# Shaping a nanobody against a Pseudomonas colicin immunity domain

A phenylalanine on a helix, with acidic residues on either side, distinguishes this site on a colicin immunity domain-containing protein from Pseudomonas. The binder is a nanobody. All structures and effects on binding described here are computed predictions, not laboratory measurements.

Target sequence: MNSPCVEYRDLMWKYLSGELSVLAFQMSYIDKFKGERRALDEDVFLLLDELFGDADAYTEDEGLLMEDSEFYLDEQRFKEKVKYVFDKLRLKTG

Starting nanobody: QVQLVESGGGLVQAGGSLRLSCAVSGRTDSIDAVGWFRQAPGKEREFVAGIRWEIGIMYVADSAKGRFTISRDNAKNSVYLQMDSLKPEDTALYYCAAAKKVTGKGAIEPEKYDYWGQGTQVTVSS

Numbering is sequential along each chain, which makes that phenylalanine F45. Initially it meets binder R52, I57 and Y59 from CDR2 and A107 from CDR3. Each design is compared with the baseline, the best sequence so far.

## 1. R52I/I57Y/Y59F

All the replaced residues touch target F45. Binder R52 also forms a salt bridge with target D49, while I57 reaches target F33 and E36. The predicted change in binding is a large decrease, so the starting sequence remains the baseline.

No reliable complex emerges. Losing the salt bridge or crowding position 57 could be responsible, but the swaps cannot be judged separately.

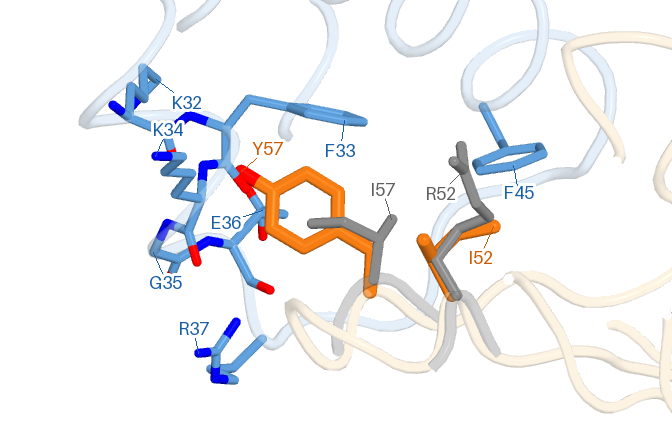
I57Y and R52I are overlaid on the earlier pose, with old side chains gray, new ones orange and target residues, including F33, E36 and F45, blue. Throughout, dashed lines are the polar contacts of just the one model drawn; the description keeps to bonds found in a majority of the models.

## 2. G104R

Binder G104, in CDR3, only grazes target L46. When it becomes arginine, what follows for predicted binding is severe impairment, and the swap is discarded.

The nanobody cannot be placed with confidence. The loop may need glycine's small size or backbone freedom, though the contacts do not settle this.

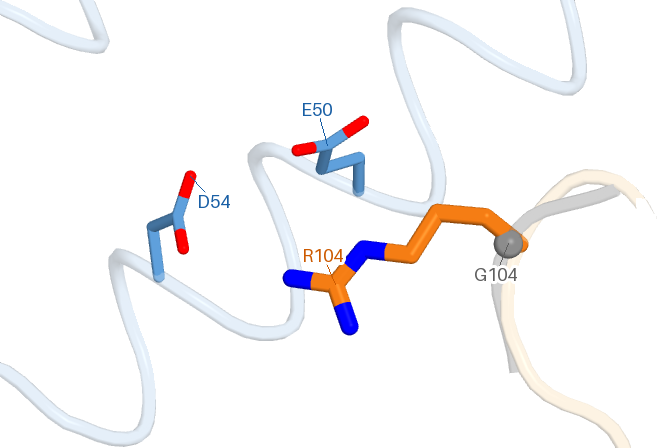
G104R is shown with target E50 and D54.

## 3. A33L/I57V/E109L

Binder I57 rests against target F33, E36 and F45, whereas A33 in CDR1 and E109 in CDR3 make no lasting target contact. With these swaps, the target is predicted to be held more tightly, and all three enter the baseline.

V57 keeps target F33 and F45 but gives up E36, and binder A107 eases away from F45. Neither new leucine engages the target. Valine, one carbon smaller than isoleucine, may fit better beside the aromatic rings, but this design alone cannot assign the credit.

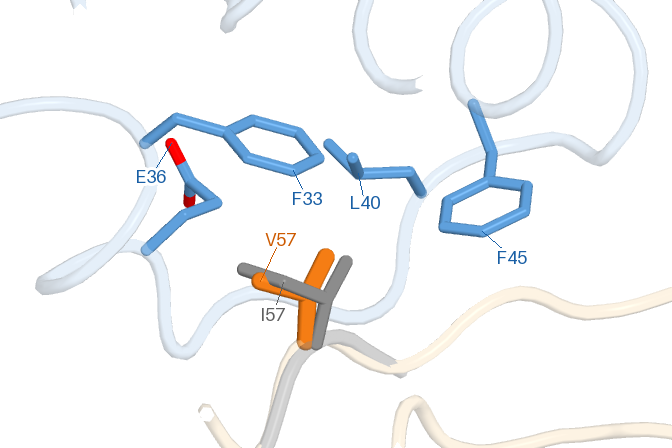
I57V is shown with target F33, E36, L40 and F45.

## 4. Y59N/G104R/I108V

Binder Y59 lies against target F45, G104 brushes target L46, and I108 meets target E42. When the swaps are modeled, the complex is greatly destabilized, and the baseline stands.

No dependable arrangement is found. G104R was already damaging alone and may suffice to explain the result.

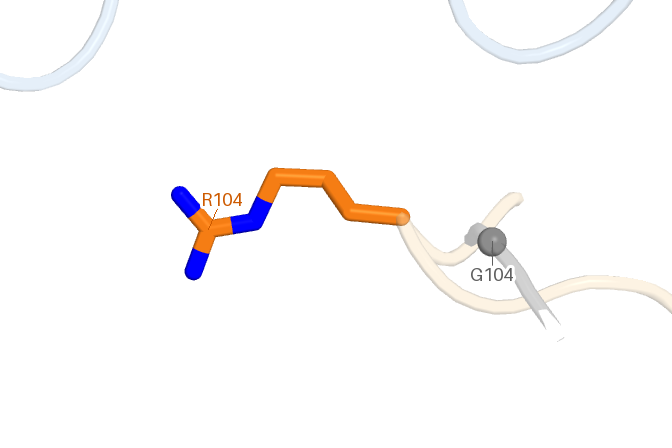
G104R is overlaid on the earlier pose, with no target residue near enough to draw.

## 5. I55T/G104L/I108Y

Binder I55 nestles against target F33, K34 and F52, and its backbone hydrogen-bonds to target R37. In CDR3, G104 skims target L46 and I108 touches target E42. Compared with the baseline, the swaps produce far looser predicted binding and are dropped.

The new contacts are uncertain. Threonine may be too polar for the aromatic patch, or the enlarged CDR3 residues may not fit.

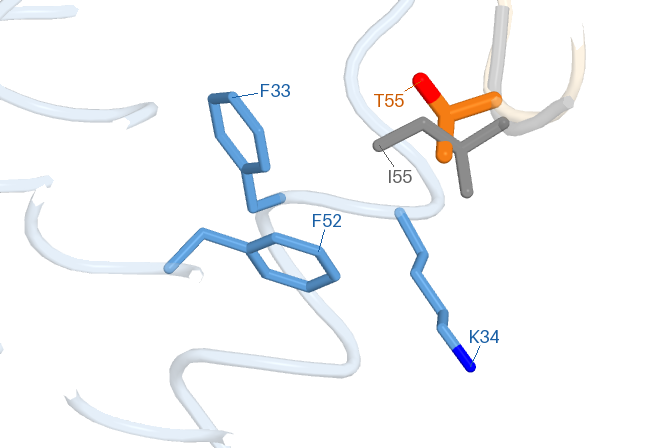
I55T is overlaid on the earlier pose beside target F33, K34 and F52.

## 6. V57Y

Binder V57 sits against target F33 and F45. The computed effect of tyrosine here is a large decrease in binding, so valine stays.

The prediction gives no trustworthy placement. Aromatic rings often pair well, but this space probably cannot accommodate another.

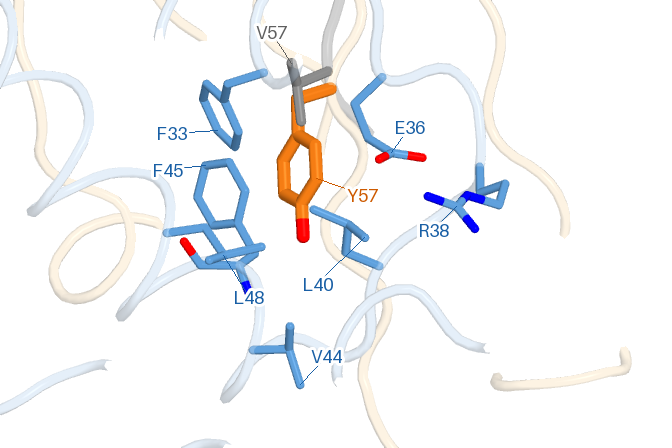
V57Y is overlaid on the earlier pose among target residues including F33, L40 and F45.

## 7. V57I/Y59M/I108Y

Binder V57 and Y59 share target F45, with V57 also touching target F33 and I108 meeting target E42. Changing them together severely impairs predicted binding, and none of the swaps is kept.

With no reliable structure, the cause is unclear. Added bulk at binder positions 57 and 108 and the missing ring at 59 are all candidates.

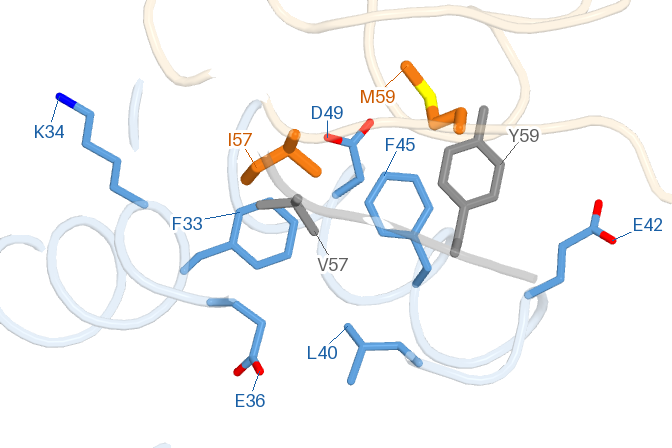
V57I and Y59M are shown with target residues including F33, E42 and F45.

## 8. G56A/V57A/I108A

Binder G56 lightly touches target E36 and R37, V57 contacts target F33 and F45, and I108 contacts target E42. Should all three become alanine, the target is expected to be held far more weakly, so the baseline is retained.

The binding geometry is unresolved. Trimming valine and isoleucine plausibly removes useful nonpolar surface, while replacing glycine may strain CDR2.

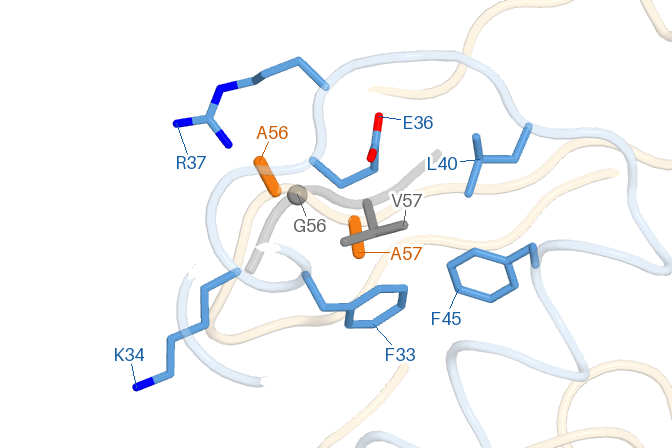
V57A and G56A are shown with target residues including F33, E36, R37 and F45.

## 9. I108T

Binder I108 leans on target E42. When threonine is modeled in its place, the complex is destabilized, and isoleucine is kept.

T108 still touches that glutamate. A glutamate has a nonpolar stem beneath its charged tip, and the larger, more hydrophobic isoleucine probably covers it better.

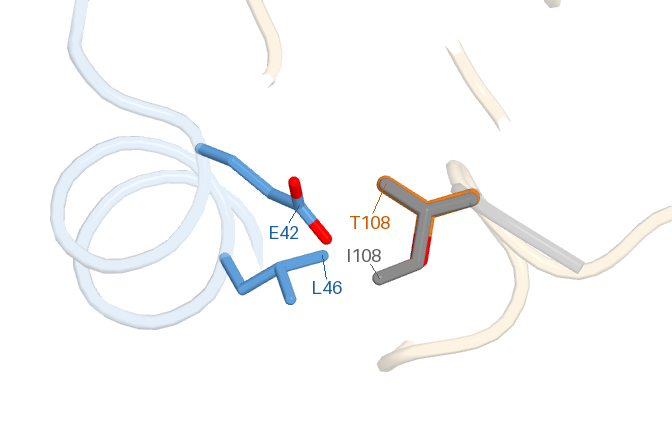
I108T is shown with target E42 and L46.

## 10. V57H/Y59M/A107M

Binder V57 touches target F33 and, like Y59, target F45, while A107 has only glancing contact with target F45 and L46. Against the baseline, this design gives much looser predicted binding and is set aside.

No convincing complex appears. Histidine brings a polar ring to a hydrophobic spot, which may be costly, although either methionine could contribute.

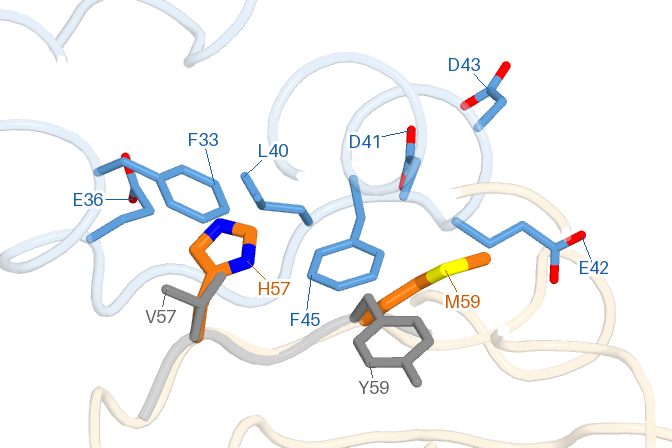
V57H and Y59M are overlaid on the earlier pose near target residues including F33, L40 and F45.

## 11. V34M/V57N/Y113F

Of these binder residues, only V57 steadily contacts the target, at F33 and F45; V34 belongs to CDR1 and Y113 to CDR3. The predicted change in binding is a steep decrease, leaving the baseline unchanged.

N57 still meets both rings and adds hydrogen bonds to the backbone of target F33 and E36. Those bonds may not repay the cost of removing an amide from water. Binder M34 and F113 stay off the target but could disturb the nanobody itself.

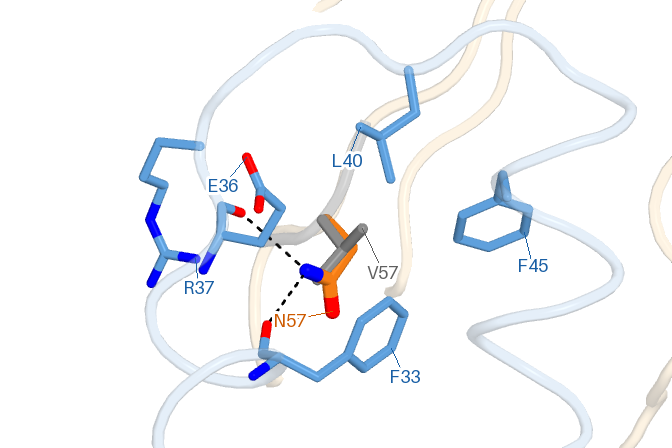
V57N is shown with target residues including F33, E36 and F45.

## 12. M58R

Binder M58, in CDR2, lies along target R37 and A39 and shares a backbone hydrogen bond with target L40. Arginine here has essentially no net effect on predicted binding, so methionine remains.

R58 preserves the contacts with target A39 and L40 and now hydrogen-bonds to the backbone of R37. The position may be tolerant because the pairing between backbones needs no particular side chain.

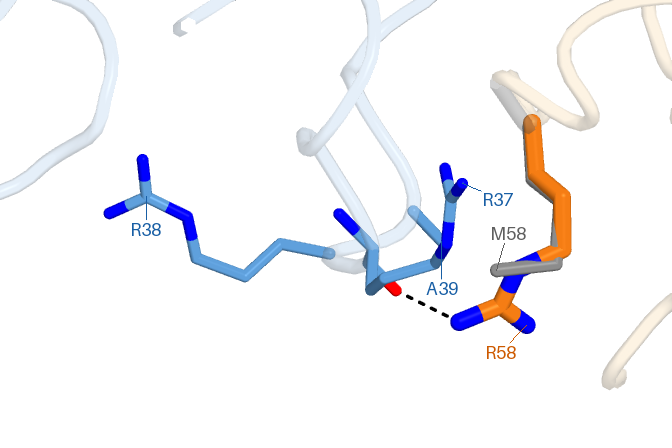
M58R is shown with target R37, R38 and A39.

## 13. V57I

This swap restores the starting residue where binder V57 meets target F33 and F45. Should it be adopted, the target is predicted to be held more weakly, so valine is retained.

I57 regains target E36, but binder I55 loses target K34. The extra carbon may nudge the loop out of its best fit. The reversal also suggests that valine contributes to the gain in design 3.

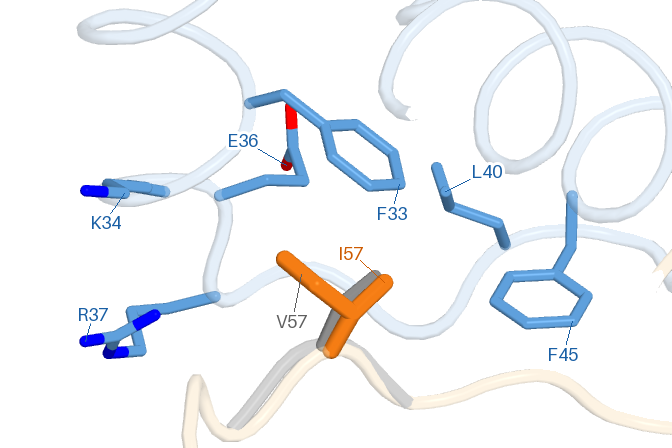
V57I is shown with target residues including F33, K34, E36 and F45.

## 14. Y59M

Binder Y59 presses against target F45. With methionine there, the modeled complex is strongly destabilized, and the swap is rejected.

M59 still reaches the phenylalanine, so contact alone does not explain the difference. A flat, rigid ring probably complements this surface better than a flexible chain.

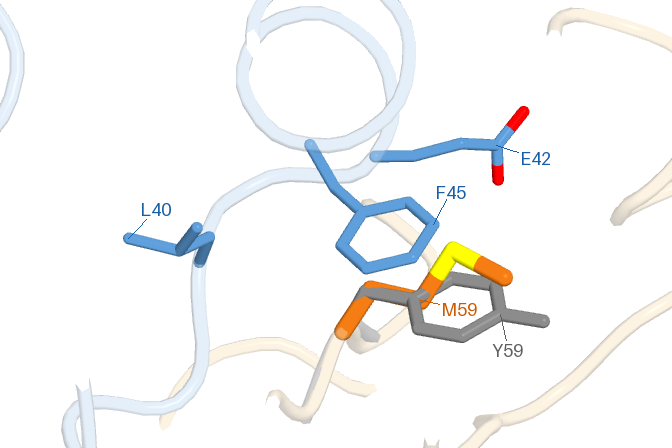
Y59M is shown with target L40, E42 and F45.

## 15. Y59L

Leucine now replaces the same binder tyrosine beside target F45. Relative to the baseline, it produces far looser predicted binding, and tyrosine stays.

L59 touches target E42 and F45, and the interface rearranges. Binder V57 gains target K34, and binder D62 hydrogen-bonds with target E42. However, binder R52 loses target F45, and binder M58 loses both target A39 and its backbone bond to L40. Together with Y59M, this suggests that hydrophobicity cannot substitute for tyrosine's shape.

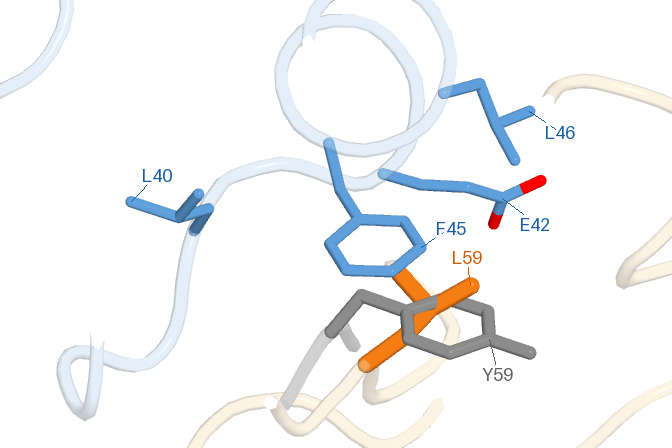
Y59L is shown with target L40, E42, F45 and L46.

## 16. K100V

Binder K100, in CDR3, has no persistent contact with the target. The predicted change in binding for K100V is an increase, and the swap joins the baseline.

V100 makes no steady contact either, so the contacts do not explain the gain. An indirect effect on loop shape is possible.

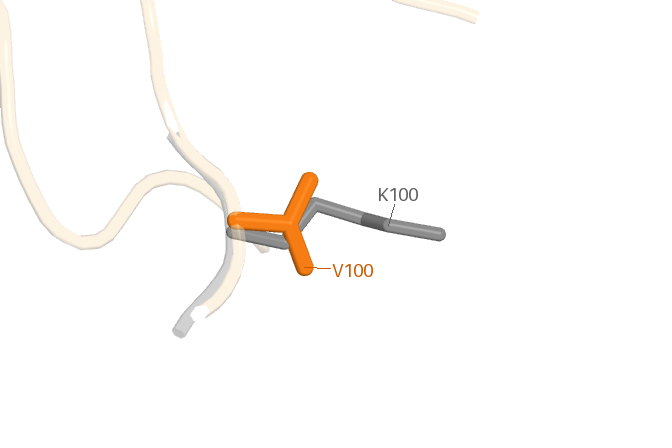
K100V is shown with no target residue near enough to draw.

## The resulting nanobody

The best design carries A33L/I57V/K100V/E109L and is predicted to bind far better than the starting nanobody, with a confidently modeled interface.

Final sequence: QVQLVESGGGLVQAGGSLRLSCAVSGRTDSIDLVGWFRQAPGKEREFVAGIRWEIGVMYVADSAKGRFTISRDNAKNSVYLQMDSLKPEDTALYYCAAAVKVTGKGAILPEKYDYWGQGTQVTVSS

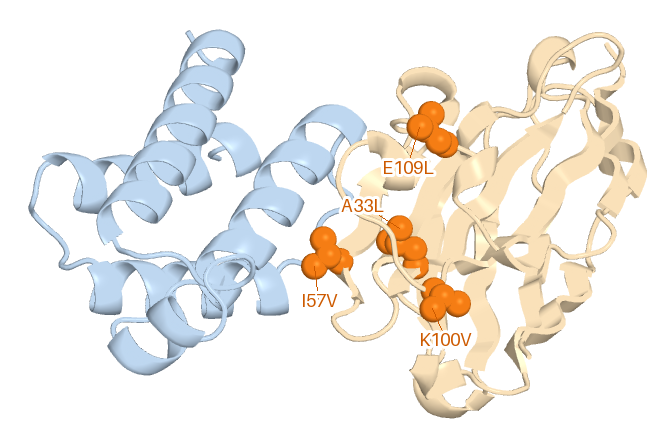
The whole complex shows the target in pale blue and the binder in pale orange, with side chains that differ from the start as orange spheres.

## What this target wants from a binder

The predictions favor a CDR2 closely fitted to target F33 and F45. Binder position 57 does best with compact, nonpolar valine, and position 59 prefers tyrosine to methionine or leucine. Binder I55 covers target F33, K34 and F52, while binder R52 and framework K65 form salt bridges with target D49 and D41, respectively, although none of these is tested alone.

Binder M58 and V60 pair with the target backbone at L40 and E42, and position 58 also accepts arginine. Framework F47 and CDR3 I108 rest on target E42, with I108 also reaching L46 in the final complex. Hydrophobic isoleucine is favored over threonine there.

The predictions argue against enlarging binder position 57, removing the ring at 59 or replacing G104 with arginine. They favor valine at binder position 100, so residues without steady target contact deserve attention too.